User: How does this starting design, a 68-residue minibinder, sit on its target, a bacterial DUF3127 domain-containing protein?

Target: MEINGKIVELLPVKSGQSANGEWRKQEYILETDGQYPKKICFMAWGDKIDQFNIKQGETVEVSVDLESREYNGRWYTDVKAWKVSRDGATSESSHSYDGQDYTDQQRPNIDSLDNDVIPF

Starting design: SEEEFYEEMILMFLSMDPEEQERFLFWLKEQSPEALKRFYRMFLEGPSPGNAEEARRLDAFMRRHFNN

Predicted complex (target, then binder):
């Protein structure tokens, strides 16, 4: 099952280290395209986080497995990524560091023009 | 609360693949053997037919690592 959209948020990585290795989980918020955009939270485990290398602002197609588990009378649904494809045909998903479009921090003031001290 | 903390860990454990589950259990034991024992007890007290394999793996882990 595939979901398509723009990665609008990367949630903090949860992890734990032991002598026997590390466990890791990252969740991502994908916003669908169309007239009625929806947000989908999906996750990746372990080395898949690095293999997928998802960045905020990217437009992606994510292959997911849906699995629900019941615990203590409640049902919880997991959206687990197993493949990520880049369909950047119209994507403005640009860079990992942006948030610097026009405000590329070339602010006309003190920035780096006059100042040899503060990088930016 | 403390119960919510363990419930959150149980839900996270149930979302993991078996390899991640084993790493998680080792990690939890290294943090506190008592925390792992409480996790185990709460896992068993929240009955779920769909989690039988996870319960069996957890039970095997507990037996292997808590002095049989």
């Amino acid at each position: 099952m595939e979901i398509n959209g723009k990665i609008v948020e990367l949630l903090p990585v949860k992890s734990g280290q032991s002598a026997n290795g590390e466990w890791r989980k990252q969740e991502y918020i994908l916003e669908t395209d169309g007239q009625y955009p929806k947000k989908i939270c999906f996750m990746a485990w372990g080395d898949k986080i690095d293999q997928f290398n998802i960045k905020q602002g990217e437009t992606v197609e994510v292959s997911v497995d849906l699995e629900s588990r019941e615990y203590n009378g409640r049902w919880y649904t997991d959206v687990k990524a197993w493949k990520v494809s880049r369909d950047g045909a119209t994507s403005e998903s640009s860079h990992s560091y942006d948030g610097q479009d026009y405000t590329d921090q070339q602010r006309p003031n003190i920035d780096s023009l006059d100042n040899d001290v503060i990088p930016f | 609360s403390e119960e919510e903390f363990y419930e959150e860990m149980i839900l996270m454990f149930l979302s993991m693949d078996p390899e991640e589950q084993e790493r998680f259990l080792f990690w939890l034991k290294e943090q506190s053997p008592e925390a792992l024992k409480r996790f185990y007890r709460m896992f068993l007290e929240g009955p779920s037919p769909g989690n039988a394999e996870e319960a069996r793996r957890l039970d095997a882990f507990m037996r292997r690592h808590f002095n049989n």

Expert: Every structure and binding outcome here is a computational prediction, not a measurement. The binder's first two helices and their connecting loop gather Met12, Met16, Glu20, Phe24 and Trp27 around target Trp23, with both methionines also reaching Trp45. Binder Glu7, Ile10 and Leu11 lie against target Tyr71, while Phe26 and Glu30 meet the target loop spanning Ser18 to Asn20.

User: What happens with phenylalanine in place of binder Met16, tyrosine in place of Glu20 and glutamine in place of Trp27?

Expert: Predicted binding is much weaker. All three original residues touch target Trp23, and the candidate has no reliable placement. Disturbing that cluster is a plausible cause.

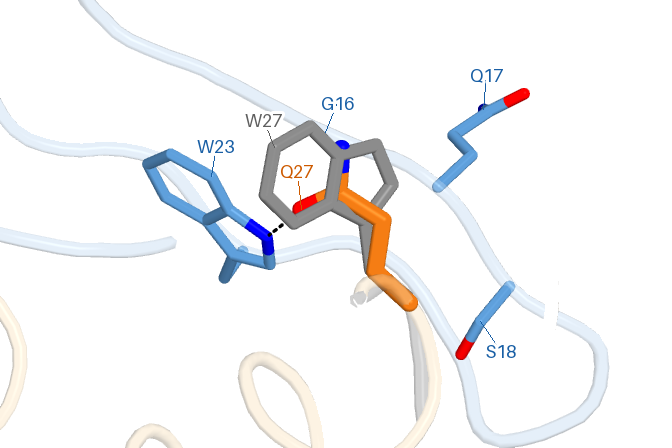
Glutamine (orange) in place of Trp27 (gray), with target Gly16, Gln17 and Trp23 (blue). Here and below, any dashes link polar atoms that lie close in one sampled model; the text goes by what most predictions agree on, which may be fewer bonds.

User: And tryptophan in place of Met12, threonine in place of Glu20 and histidine in place of Phe24?

Expert: These are predicted to weaken binding greatly. The original side chains all meet target Trp23. Added bulk at 12 and polarity at 24 may spoil that fit, though the new arrangement is uncertain.

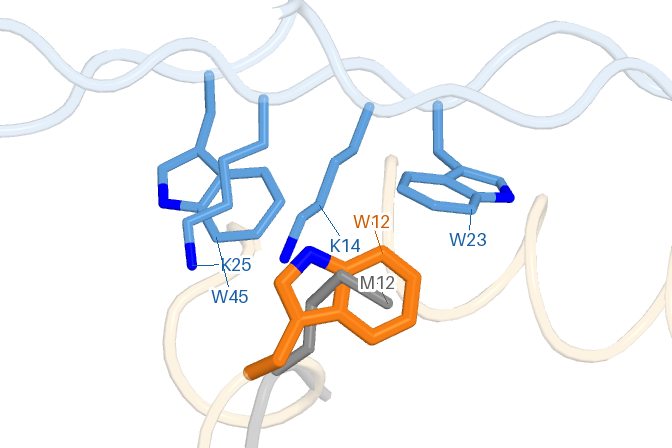
Tryptophan in place of Met12, overlaid on the earlier pose beside target Trp23, Lys25 and Trp45.

User: What about tyrosine in place of Arg23, alanine in place of Glu30 and tyrosine in place of Asn51?

Expert: Predicted binding is far weaker, so the starting design remains the incumbent. Glu30 and Asn51 hydrogen-bond to the target backbone at Ala19 and Glu70, respectively. Alanine's side chain cannot do that, but no dependable pose shows what else changes.

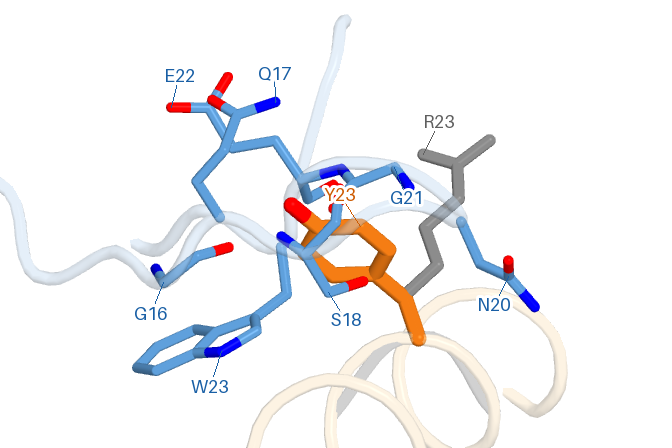
Tyrosine in place of Arg23, overlaid on the earlier pose near target Asn20, Glu22 and Trp23.

User: How about isoleucine in place of Leu11 and leucine in place of Asn51?

Expert: The pair is predicted to strengthen binding, making a new incumbent. In helix 1, Ile11 keeps target Tyr76 but leaves Tyr71, and Phe5 gains target Leu113. Binder loop positions 48 and 51 lose their hydrogen bonds to target Glu70. These contacts do not readily explain the gain.

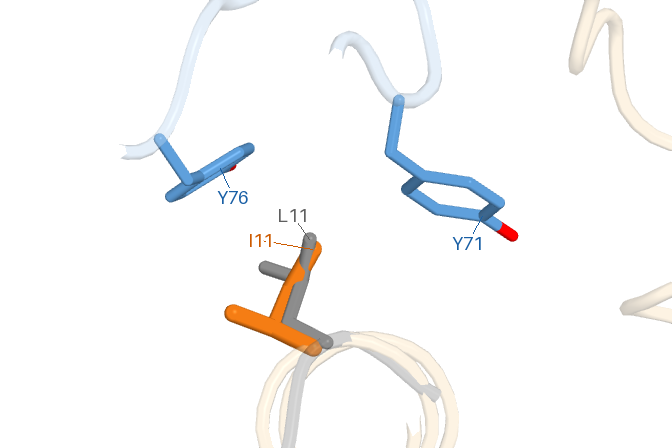
Isoleucine in place of Leu11 beside target Tyr71 and Tyr76, with the old binder overlaid on the new pose.

User: What of threonine in place of Ser15, with alanine in place of both Met16 and Gln31?

Expert: Binding is predicted to weaken sharply. Thr15 retains hydrogen bonds to target Asp78 and Lys80, but Ala16 no longer reaches target Trp23, and Ala31 loses a bond to target Asn115. Shortening the methionine may leave the indole ring poorly covered.

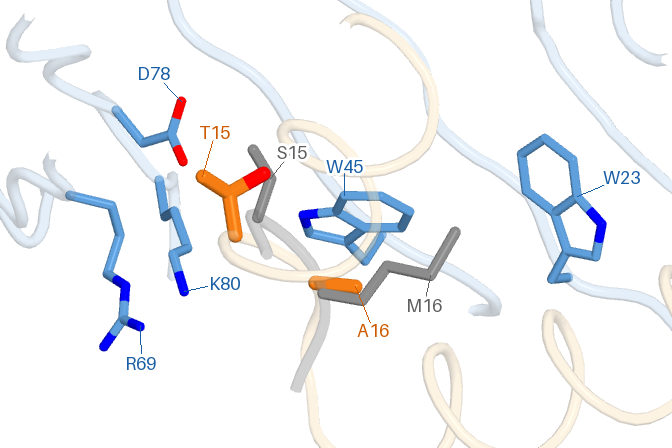
Threonine in place of Ser15 and alanine in place of Met16, with target Trp23, Trp45, Asp78 and Lys80.

User: And leucine in place of Ile11, with alanine in place of both Glu34 and Pro47?

Expert: Predicted binding is about the same, and the incumbent stays. Leu11 regains target Tyr71, while positions 34 and 47 hardly engage the target before or after. Either branched hydrophobic residue seems acceptable at 11.

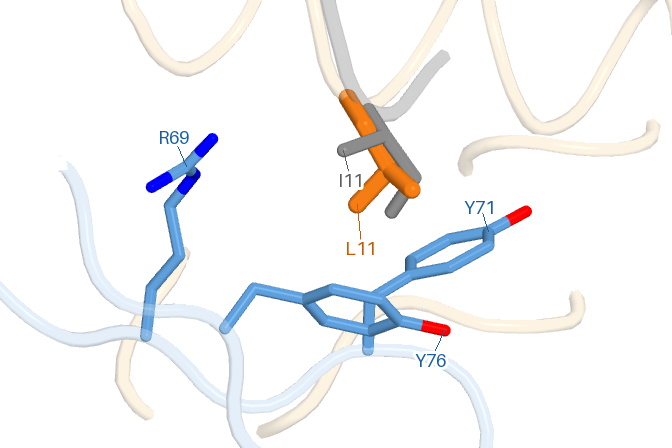
Leucine in place of Ile11, with target Arg69, Tyr71 and Tyr76.

User: What follows from methionine in place of Tyr6, proline in place of Met12 and aspartate in place of Glu20?

Expert: Much weaker predicted binding, with no trustworthy pose. Met12 and Glu20 both rest on target Trp23 in the incumbent. Proline may distort helix 1, and aspartate offers less carbon surface for the ring.

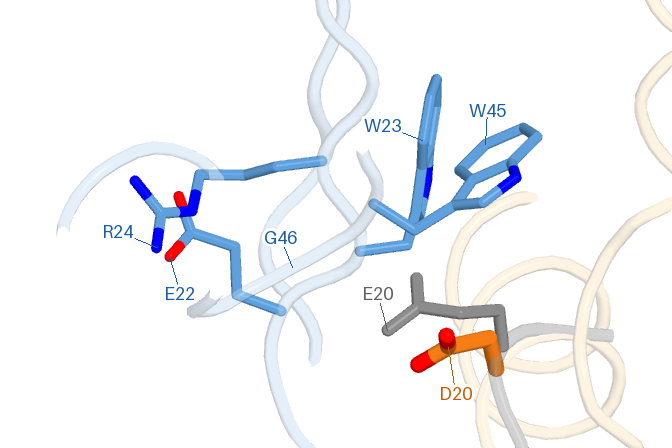
Aspartate in place of Glu20, with target Trp23, Arg24 and Trp45.

User: How about glutamate in place of Leu14, tyrosine in place of Ser15 and lysine in place of Phe24?

Expert: This candidate is predicted to bind far more weakly and cannot be placed reliably. Small Ser15 fits among target Trp45, Asp78 and Lys80, where tyrosine may crowd. Lysine also puts a charge where Phe24 covers target Trp23.

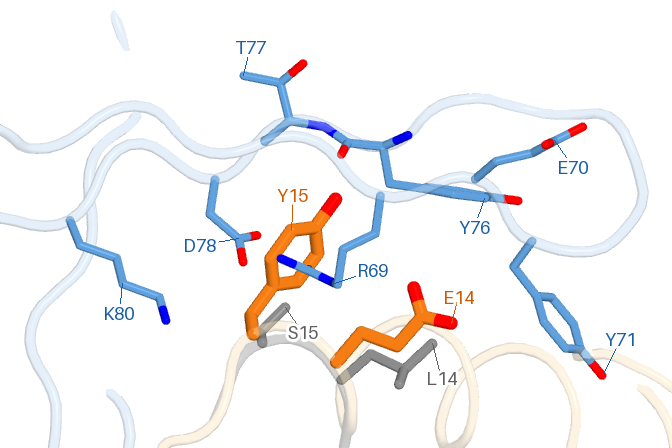
Tyrosine in place of Ser15 and glutamate in place of Leu14, overlaid on the earlier pose near target Arg69, Asp78 and Lys80.

User: And methionine in place of Glu20, glutamate in place of Gln31 and asparagine in place of Ser48?

Expert: Predicted binding is stronger, and all three carry forward. Met20 lies against target Trp23, plausibly suiting the ring better than a charged residue. Asn48 meets target Tyr71 and hydrogen-bonds to Asn72, while Glu31 gives up target Asn115. The whole binder shifts, further obscuring which replacement matters.

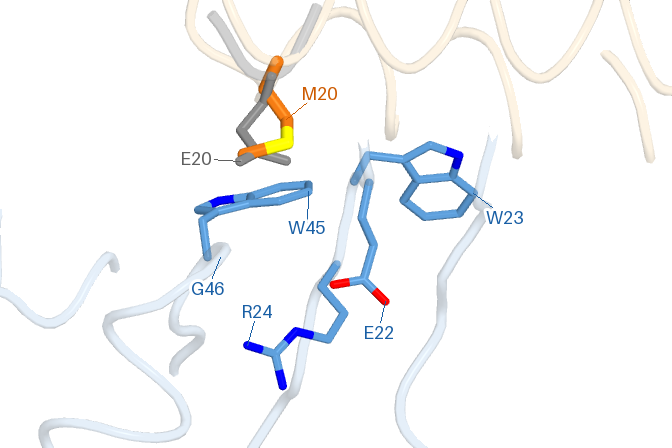
Methionine in place of Glu20, with target Trp23 and Trp45.

User: What about methionine in place of Glu7, lysine in place of Ile11 and glutamate in place of Phe26?

Expert: They are predicted to weaken binding substantially. Met7 keeps target Tyr71, and Glu26 adds a hydrogen bond to target Ser18. However, positions 11 and 48, both against Tyr71 in the incumbent, lose it, and Ser15 loses its backbone bond to target Lys80. Lysine may suit the tyrosine patch poorly.

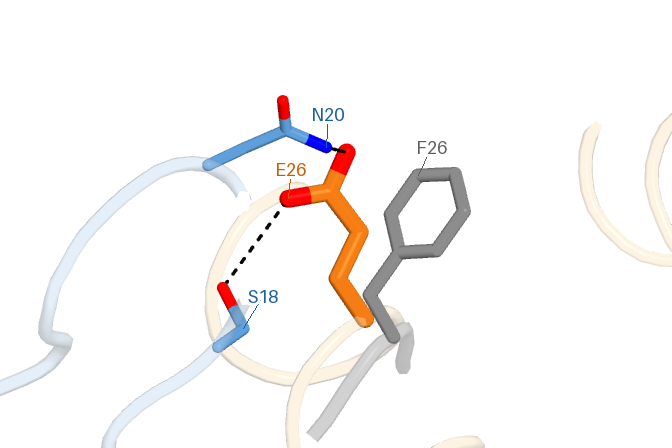
Glutamate in place of Phe26, with target Ser18 and Asn20.

User: And alanine in place of both Leu14 and Phe26, with aspartate in place of Asn48?

Expert: Predicted binding is weaker. Ala14 keeps its backbone bond to target Arg69 but loses leucine's packing against Arg69 and Tyr71. Ala26 still touches target Asn20, and Asp48 bonds only to the backbone of target Asn72. Reduced hydrophobic coverage may contribute.

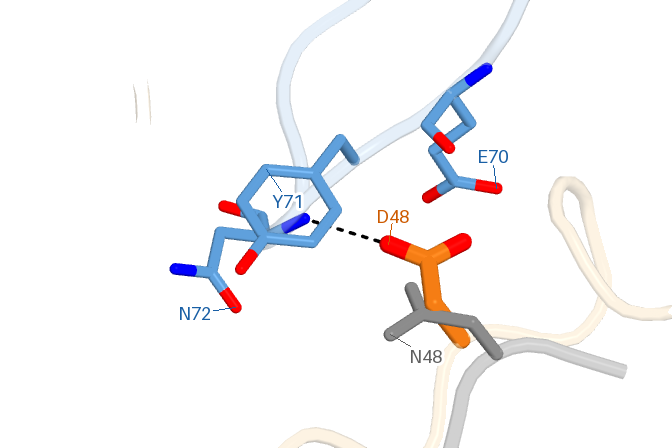
Aspartate in place of Asn48 beside target Tyr71 and Asn72, with the old binder overlaid on the new pose.

User: What of methionine in place of Phe5, glutamine in place of Met42 and aspartate in place of Glu54?

Expert: Together they are predicted to strengthen binding, and this becomes the incumbent. Positions 5 and 42 make little or no target contact, whereas Asp54 in helix 4 gains a salt bridge to target Arg69. That may explain the gain, although glutamate makes the same bridge in the starting design.

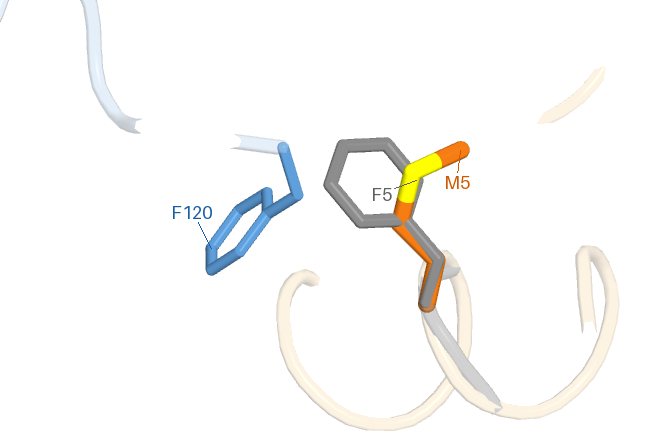
Methionine in place of Phe5, with target Phe120 and the old binder overlaid on the new pose.

User: How about alanine in place of Met16, arginine in place of Glu30 and isoleucine in place of Glu31?

Expert: Binding is predicted to weaken. Ala16 again loses target Trp23, and Arg30 trades target Ser18 and Ala19 for a bond to the Gln17 backbone. New contacts, including Ile31 against target Asp116, apparently do not compensate.

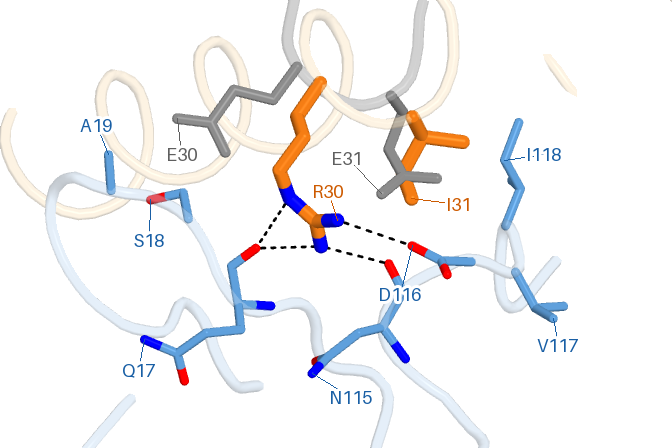
Arginine in place of Glu30 and isoleucine in place of Glu31, with target Gln17, Ser18, Ala19 and Asp116.

User: And leucine in place of Arg23, with serine in place of Asn48?

Expert: Predicted binding is essentially unchanged, so neither is kept. Leu23 still lies against target Gly21 and Glu22, without arginine's hydrogen bond. Ser48 loses the bonds to target Asn72, suggesting they are dispensable here.

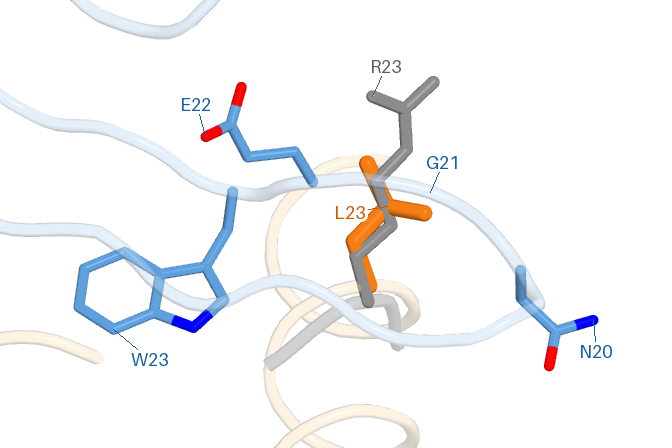
Leucine in place of Arg23, with target Gly21 and Glu22.

User: What about isoleucine in place of Met16, with methionine in place of both Phe24 and Trp27?

Expert: Predicted binding is much weaker. Both new methionines still touch target Trp23, but Ile16 loses it and only grazes Trp45. The binder shifts, and Ser15 loses its bond to target Lys80. Shape seems to matter here as well as hydrophobicity.

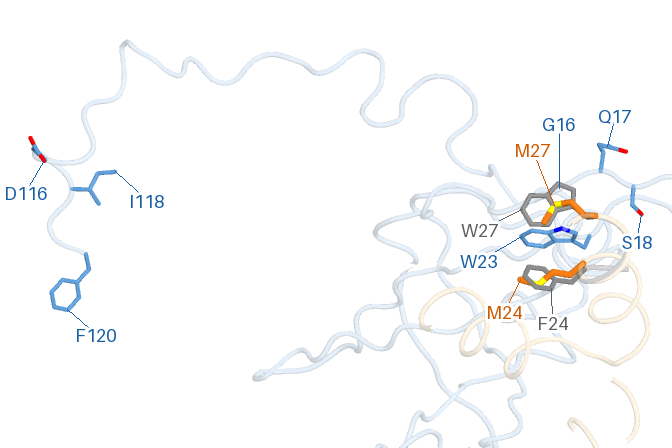
Methionine in place of both Trp27 and Phe24, with target Gly16, Gln17 and Trp23.

User: And asparagine in place of both Arg23 and Phe26, with glutamine in place of Leu51?

Expert: These replacements are predicted to weaken binding. The replaced positions largely keep their contacts, but binder Ser15 and Asn48 lose hydrogen bonds to target Lys80 and Asn72, respectively. The cost may be indirect.

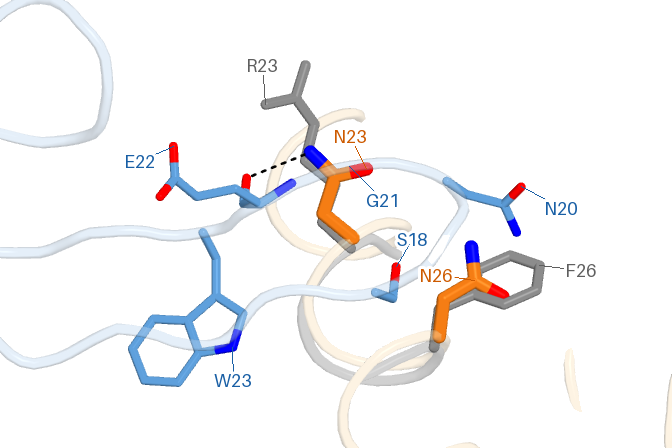
Asparagine in place of both Arg23 and Phe26, with target Asn20, Gly21 and Glu22.

User: What happens with leucine in place of both Glu7 and Glu8, and proline in place of Glu31?

Expert: Predicted binding is far weaker, with no credible pose. Of the original residues, only Glu7 steadily touches the target, at Tyr71. Proline may disrupt helix 2, and losing surface charges could also contribute.

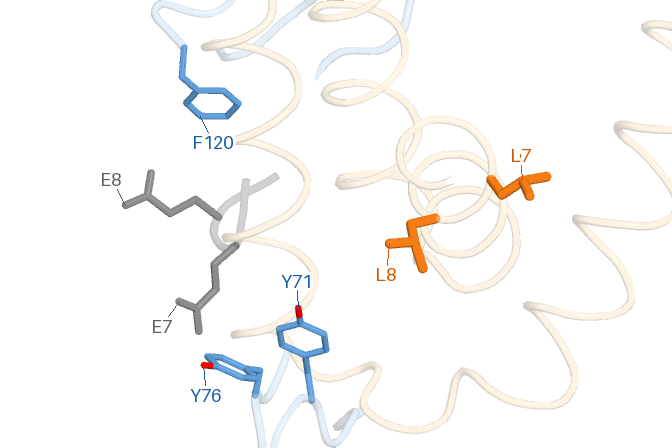
Leucine in place of both Glu7 and Glu8, overlaid on the earlier pose with target Tyr71, Tyr76 and Phe120.

User: Which design is best overall?

Expert: The incumbent, carrying Met5, Ile11, Met20, Glu31, Gln42, Asn48, Leu51 and Asp54. Its predicted binding is much stronger than the starting design's, and its interface is modelled with confidence.

Final design: SEEEMYEEMIIMFLSMDPEMQERFLFWLKEESPEALKRFYRQFLEGPNPGLAEDARRLDAFMRRHFNN

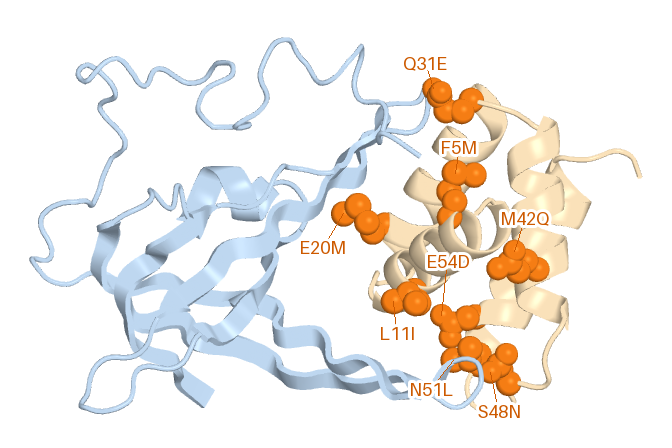
The final complex, with the target pale blue, the binder pale orange and side chains differing from the start as orange spheres.

User: What does this target want from a binder?

Expert: The predictions favor a hydrophobic cradle for target Trp23 and Trp45: methionines at binder positions 12, 16 and 20, with aromatics at 24 and 27. At target Tyr71 and Tyr76, they favor branched hydrophobic residues at 10, 11 and 14, alongside Glu7.

Around these patches, they favor Phe26 and Glu30 against the target's Ser18 to Asn20 loop, a small Ser15 whose backbone bonds to target Lys80, and an acidic residue at 54 facing target Arg69. Binder positions 23 and 48 appear more tolerant.

Because the replacements come in groups, each preference is an inference. The predictions argue against shortening or branching Met16, removing the aromatics at 24, 26 and 27, adding charge at 11 or bulk at 15, and putting proline into the first two helices.